Designing a minibinder against a Rhizobiaceae restriction endonuclease

The target is a restriction endonuclease from Rhizobiaceae, possibly a single domain of it: MKVMGTIEQCREKLWSDLNQLLAAIRAISLESLSSVDDAMSVLFSLRKKIYEDLNQIQHEHALIKALEWLIVYRPAVQTFNWHWNPRSTGTMNEPDLQGIFGDEVRIAAEVTTSGNPKGVIDNRMAKTLAKLSIMSGDRFYFVVSPSMAKRARTKVAKSGYEIVVVDLSEAI

The starting binder is: MSRKRKRELAWQFGEFFNEYAPEIDYLLVKKGYYSGGKKKPLTEKDKKIARKFLKKFKKFIKKLLS

Predicted starting complex, target first:
Amino acid sequence: MKVMGTIEQCREKLWSDLNQLLAAIRAISLESLSSVDDAMSVLFSLRKKIYEDLNQIQHEHALIKALEWLIVYRPAVQTFNWHWNPRSTGTMNEPDLQGIFGDEVRIAAEVTTSGNPKGVIDNRMAKTLAKLSIMSGDRFYFVVSPSMAKRARTKVAKSGYEIVVVDLSEAI
Amino acid sequence: MSRKRKRELAWQFGEFFNEYAPEIDYLLVKKGYYSGGKKKPLTEKDKKIARKFLKKFKKFIKKLLS
């Protein structure tokens, strides 16, 4: 977990990362995409550098929006010591977002930017909700689409988890 | 270009990649770009999938460059 600065510091980091990504995308040569064989090297580079960086930027953005939502929901949480995993570098036992007051974890949250709850995404959702269900504090699962929210609420209800599912789709 | 427009373009790029990520990873695994020693030639069916993706991707990148 890393200490979360101010929301404005997080926004400036997001903006810097975004500008770097867009510069990398603009540098792609269309000629390198002319044939399948030539393009496989470019696709690998995109997958390892640009695609992963973009997913992390989207996750950073959703984390910022999740914290903004929590402050509107319960203004007192603004005074918490906030920690986050913006680049998905945390351990399997750490949430994406954590609010601490004194010595106690008061909020634990997971954030996904996946849009379609099918296949691998559905399996990961189940694992993430199970992981979150055993964490201390008030527990939130943030999603960015109505279909993800619906699927998550179904899983929470079936398993009896005490997790609040929040749909950020209108906020992003 | 505005911050809002730049964010919108990056999100559109992300949506495009999320839609095709399984196909891209399948092709890359088969061509041996990941560990595991599973190098195999692309079949004609695989090449057809790749060509469809590349056509859509080139159109999308041209949009970003304009």
């Amino acid at each position: 977990m890393k200490v979360m600065g101010t929301i404005e510091q997080c926004r400036e980091k997001l903006w810097s990362d975004l500008n770097q990504l867009l510069a990398a995308i603009r540098a792609i040569s269309l000629e390198s995409l002319s044939s399948v064989d030539d393009a496989m090297s470019v696709l690998f580079s995109l997958r390892k550098k640009i695609y992963e960086d973009l997913n992390q930027i989207q996750h950073e953005h959703a984390l910022i929006k999740a914290l903004e939502w929590l402050i509107v929901y319960r203004p007192a949480v603004q005074t918490f010591n906030w920690h986050w995993n913006p680049r998905s570098t945390g351990t399997m036992n750490e949430p994406d977002l954590q609010g601490i007051f004194g010595d106690e974890v008061r909020i634990a949250a997971e954030v996904t930017t996946s849009g379609n709850p099918k296949g691998v995404i559905d399996n990961r959702m189940a694992k993430t909700l199970a992981k979150l269900s055993i964490m201390s504090g008030d527990r939130f699962y943030f999603v960015v689409s109505p279909s993800m929210a619906k699927r998550a609420r179904t899983k929470v209800a079936k398993s009896g988890y005490e997790i609040v599912v929040v749909d950020l789709s209108e906020a992003i | 270009m505005s911050r809002k427009r730049k964010r919108e373009l990056a999100w559109q790029f992300g949506e495009f990649f999320n839609e095709y990520a399984p196909e891209i990873d399948y092709l890359l695994v088969k061509k041996g770009y990941y560990s595991g020693g599973k190098k195999k030639p692309l079949t004609e069916k695989d090449k057809k999938i790749a060509r469809k993706f590349l056509k859509k991707f080139k159109k999308f990148i041209k949009k970003l460059l304009s």

Every structure and outcome here comes from prediction, and none has been measured.

What does p.Leu28Phe do to the starting binder, our first reference? Leu28, in the binder's first helix, rests against target Met40, Phe44 and Arg47. The variant ranks far worse and has no reliable predicted pose. Phenylalanine is also hydrophobic, so the trouble may be its larger, rigid ring.

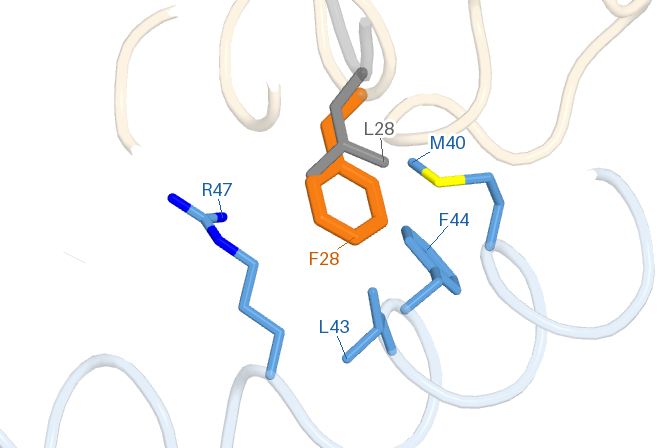
The change p.Leu28Phe near target Met40, Leu43, Phe44 and Arg47, with the old side chain gray, the new one orange and target residues blue. Dashes in these pictures mark polar contacts in a single prediction; the discussion ignores those that don't recur across predictions.

Could a charged residue serve there, with p.Leu28Asp? Target Arg47, which the leucine touches, offers an opposite charge. This too ranks far worse, without a dependable pose. Burying a carboxylate beside target Met40 and Phe44 probably costs more than any attraction repays.

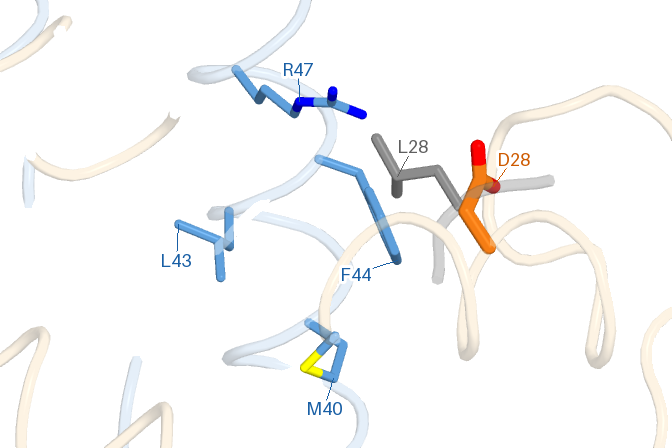
The change p.Leu28Asp with target Met40, Leu43, Phe44 and Arg47.

What about trimming the neighbor with p.Leu27Ala? The binder's Leu27 lies against target Met40. The ranking is far worse, and the complex becomes uncertain. Alanine may leave the methionine exposed, or give the binder's own fold less support.

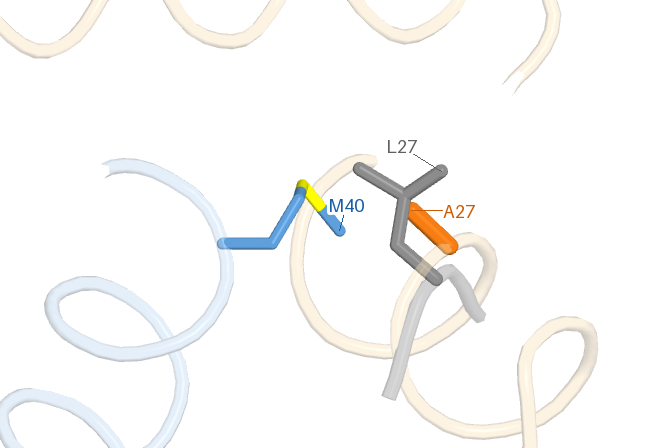
The change p.Leu27Ala with target Met40.

How does p.Asn18Tyr fare? Asn18, midway along the first helix, hydrogen-bonds to target Tyr51. The design ranks worse. The new tyrosine only grazes Tyr51, and binder Trp11 trades target Ile57 for Ile172. A short amide seems better placed than a long ring to make that bond.

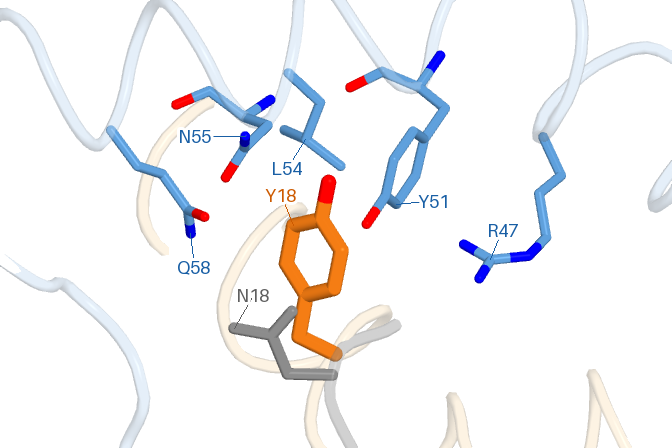
The change p.Asn18Tyr with target Arg47, Tyr51, Leu54, Asn55 and Gln58.

In the binder's second helix, Phe53 presses on target Leu43, so what follows from p.Phe53Leu? It ranks worse. Leucine keeps no consistent contact with the target, which suggests that it lacks the ring's reach.

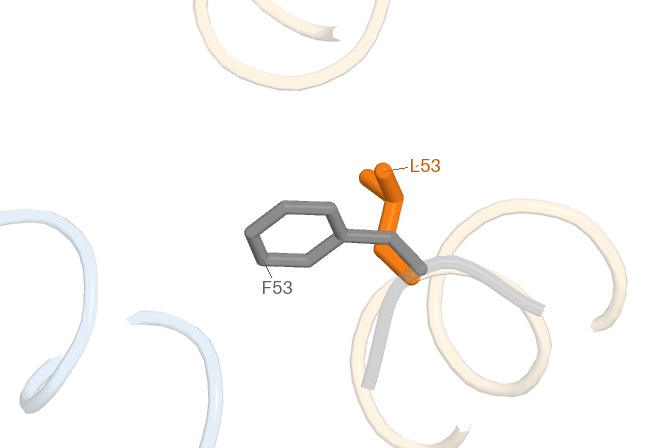
The change p.Phe53Leu, with the old binder laid onto the new pose and no target residue close enough to draw.

Back in the first helix, what is the effect of p.Phe13Val? The binder's Phe13 nestles against target Ile25 and Ile50. With valine the design ranks far worse, and no convincing pose emerges. This short side chain likely leaves a hydrophobic gap, and its branching is also less favorable in a helix.

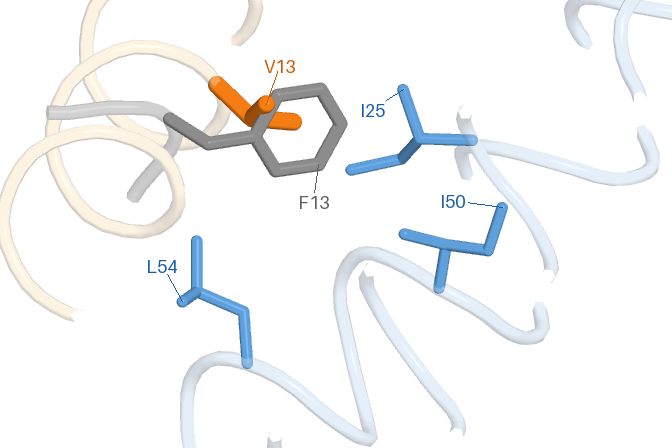
The change p.Phe13Val with target Ile25, Ile50 and Leu54.

What happens when a charge gives way to a ring, in p.Asp25Trp? Binder Asp25 lies along target Arg47 and forms a salt bridge with it. The result ranks worse. Tryptophan touches target Arg47 and Tyr51, but the bridge is gone and binder Leu28 loses touch with the arginine. The added surface apparently cannot replace the charge pair.

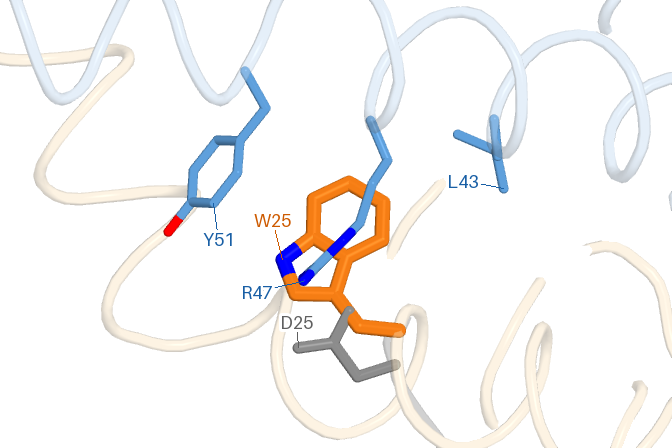
The change p.Asp25Trp with target Leu43, Arg47 and Tyr51.

Would the uncharged p.Leu28Gln suit the leucine's place among target Met40, Phe44 and Arg47? It ranks far worse, again with no trustworthy pose. Taken with phenylalanine and aspartate, this suggests the site needs both leucine's shape and its nonpolar character.

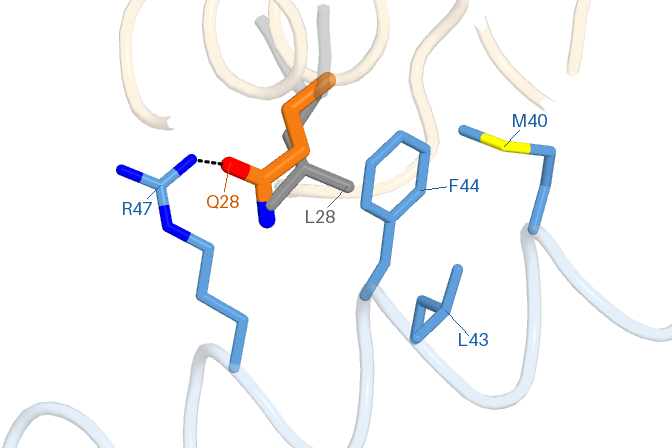
The change p.Leu28Gln with target Met40, Leu43, Phe44 and Arg47.

What does adding a side chain do, in p.Gly14Leu? The binder's Gly14, in the first helix, just brushes target Leu54. This variant ranks worse, and its placement is uncertain. The helix may run too close to the target here to admit a leucine.

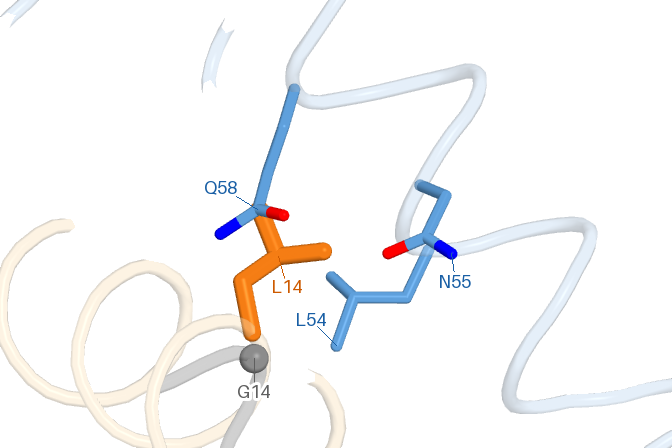
The p.Gly14Leu variant laid onto the earlier design's pose, with target Leu54, Asn55 and Gln58.

And p.Trp11Pro, a turn earlier? Binder Trp11 spreads across target Ile57, Gln58 and His61. Proline ranks far worse and yields no reliable pose. It removes a broad ring and tends to break helices, and this trial cannot separate those effects.

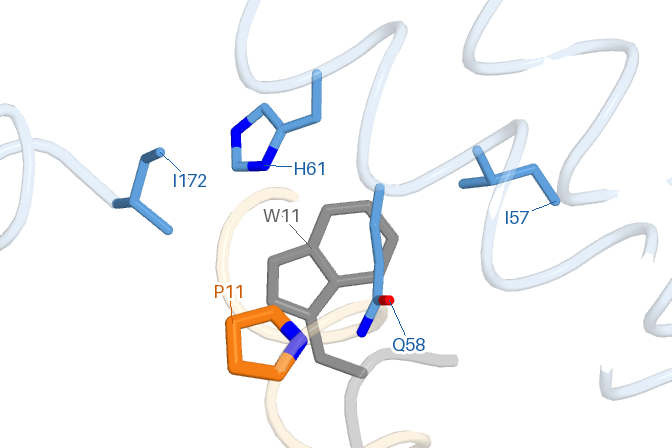
The change p.Trp11Pro with target Ile57, Gln58, His61 and Ile172.

What comes of p.Ala21Val? Ala21, in the binder's first helix, has no lasting contact with the target. The variant ranks far better and becomes the reference. Valine reaches target Tyr51, while binder Ile24 now meets target Leu43 and Arg47, though binder Tyr33 lets go of target Ser41. A little more hydrophobic bulk plausibly fills an empty space and settles this stretch of helix.

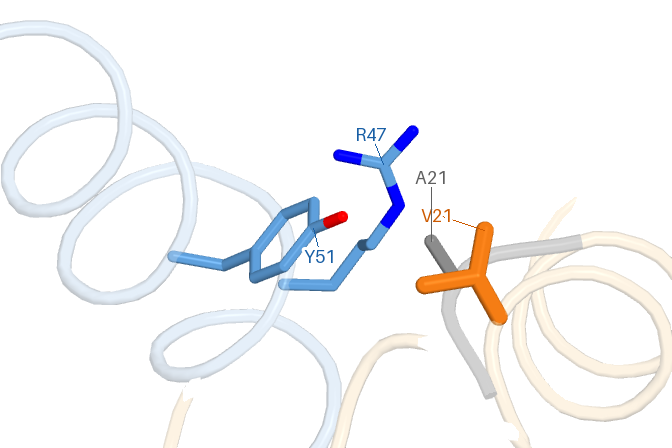
The change p.Ala21Val with target Arg47 and Tyr51.

How does the same helix take p.Lys6Leu? Binder Lys6 leans on target Trp15 and Leu22 and hydrogen-bonds to Asn19. The design ranks far worse. Leucine touches all of these and target Leu18 besides, but cannot make the hydrogen bond, and binder Trp11 slips off target Leu54 and Ile57. The lysine's polar tip may help hold this end in register.

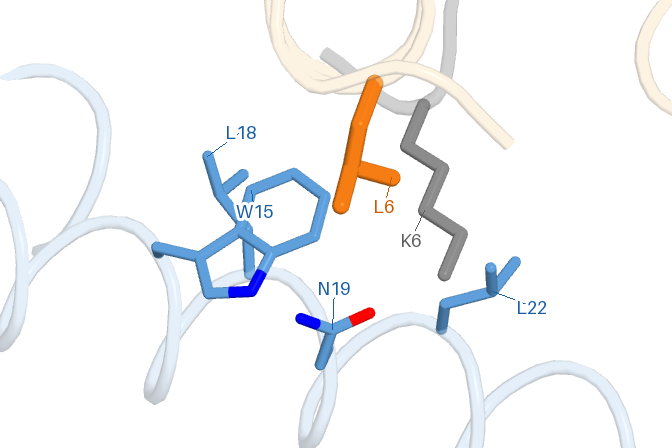
The change p.Lys6Leu with target Trp15, Leu18, Asn19 and Leu22.

Does p.Leu28Phe behave differently with binder Val21 in place? The leucine now contacts target Phe44 and Arg47. Once more the ranking is far worse and the pose unresolved, so the apparent misfit of the ring holds in both backgrounds.

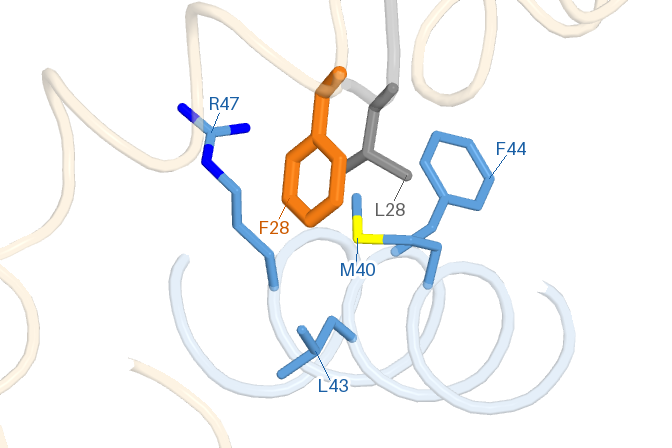
The change p.Leu28Phe in the Val21 binder, with target Met40, Leu43, Phe44 and Arg47.

What of p.Leu65Glu, at the end of the second helix? Binder Leu65 rests on target Arg26. This one ranks better and is carried forward as the reference. Glutamate scarcely touches the arginine, so no salt bridge accounts for the gain. Elsewhere, binder Leu27 and Leu28 pick up target Met40 while some other contacts lapse. A charge may suit this exposed end, but the contacts leave the cause unclear.

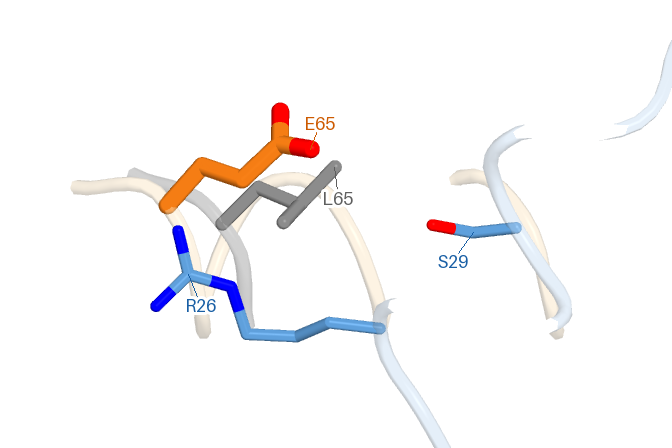
The change p.Leu65Glu with target Arg26 and Ser29.

How does the binder's loop respond to p.Tyr33Ile? In the reference, Tyr33 covers target Met40 and Phe44 and hydrogen-bonds to the backbone of Ser41. Isoleucine ranks worse. It keeps the hydrophobic contacts but cannot form that bond, which probably helps anchor the loop.

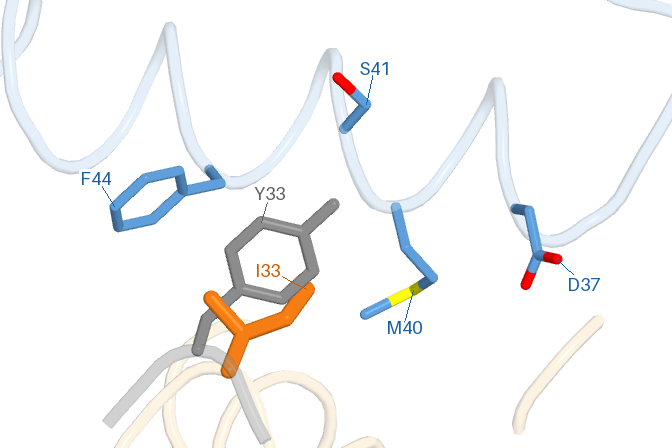
The change p.Tyr33Ile with target Asp37, Met40, Ser41 and Phe44.

Where does p.Phe53Gln lead? The binder's Phe53 now touches target Leu43 and Leu46. The variant ranks far worse. Glutamine retains only Leu43, and distant binder Trp11 loses target Leu54 and His61. Since leucine also fell short, this patch seems to want a side chain both large and hydrophobic.

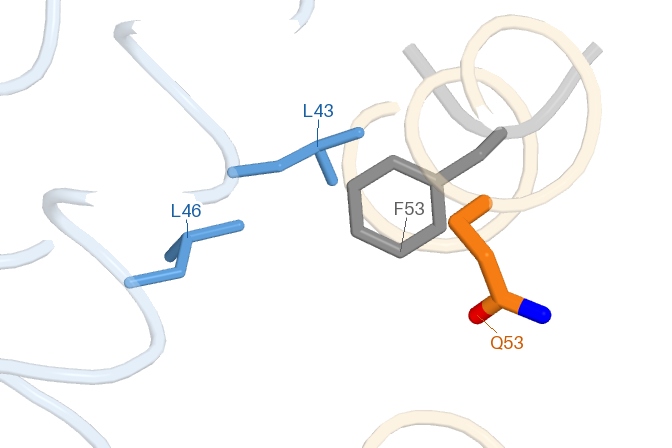
The change p.Phe53Gln with target Leu43 and Leu46.

What does p.Lys31His do at the end of the first helix? Binder Lys31 forms a salt bridge with target Asp37 and lies against Met40. The design ranks better, making it the new reference. Histidine keeps Met40 and gives up the bridge. Binder Ala50 and Phe57 gain target Val36 and Leu33 respectively, while binder Leu27 and Leu28 leave Met40. The compact ring may let the second helix seat more closely, and the bridge appears dispensable.

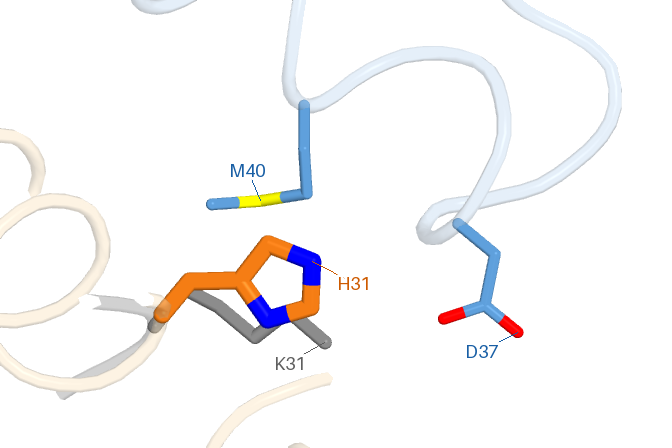
The change p.Lys31His with target Asp37 and Met40.

Can a small polar residue stand in for tryptophan, with p.Trp11Asn? Binder Trp11 currently spans target Leu54, Ile57, Gln58 and His61. Asparagine ranks far worse. It hydrogen-bonds to Gln58 but loses the broad packing. As proline also lacks that surface, the large ring itself is likely what matters.

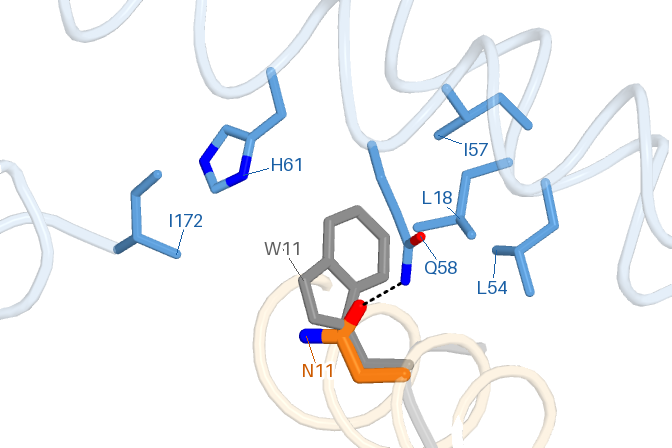
The change p.Trp11Asn with target Leu18, Leu54, Ile57, Gln58, His61 and Ile172.

The best design overall carries p.Ala21Val + p.Lys31His + p.Leu65Glu. It ranks far better than the start, and its interface is predicted with confidence: MSRKRKRELAWQFGEFFNEYVPEIDYLLVKHGYYSGGKKKPLTEKDKKIARKFLKKFKKFIKKLES

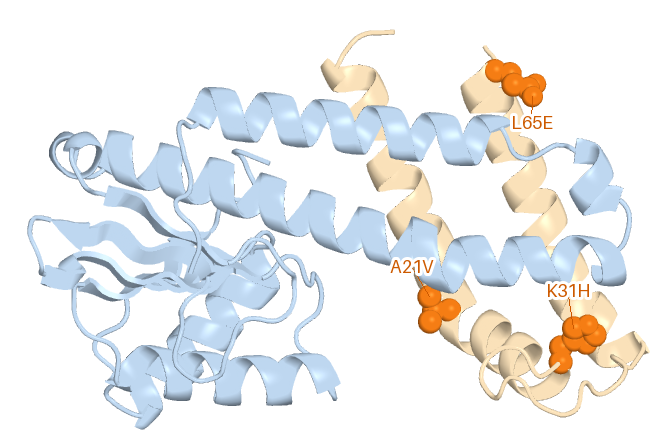
The whole final complex, with the target pale blue, the binder pale orange and side chains that differ from the start as orange spheres.

So what does this target want from a binder? The predictions favor large aromatic residues on its hydrophobic helical face: binder Trp11 over target Leu54, Ile57, Gln58 and His61, binder Phe13 against target Ile25 and Ile50, and binder Phe53 against target Leu43 and Leu46. Elsewhere they favor a close match in size, with leucine at binder position 28 beside target Phe44 and Arg47, leucine over alanine at 27, glycine over leucine at 14, and valine at 21 to meet target Tyr51.

They also favor keeping particular polar pairs: binder Lys6 with target Asn19, binder Asn18 with target Tyr51, binder Asp25 with target Arg47, and binder Tyr33 with the backbone of target Ser41. At the helix ends, histidine is preferred at binder position 31, against target Met40, and glutamate at 65, for less certain reasons. In these models, the things to avoid are shrinking the aromatic anchors, putting polar groups on hydrophobic patches, crowding tight sites, and trading those polar pairs for hydrophobic bulk.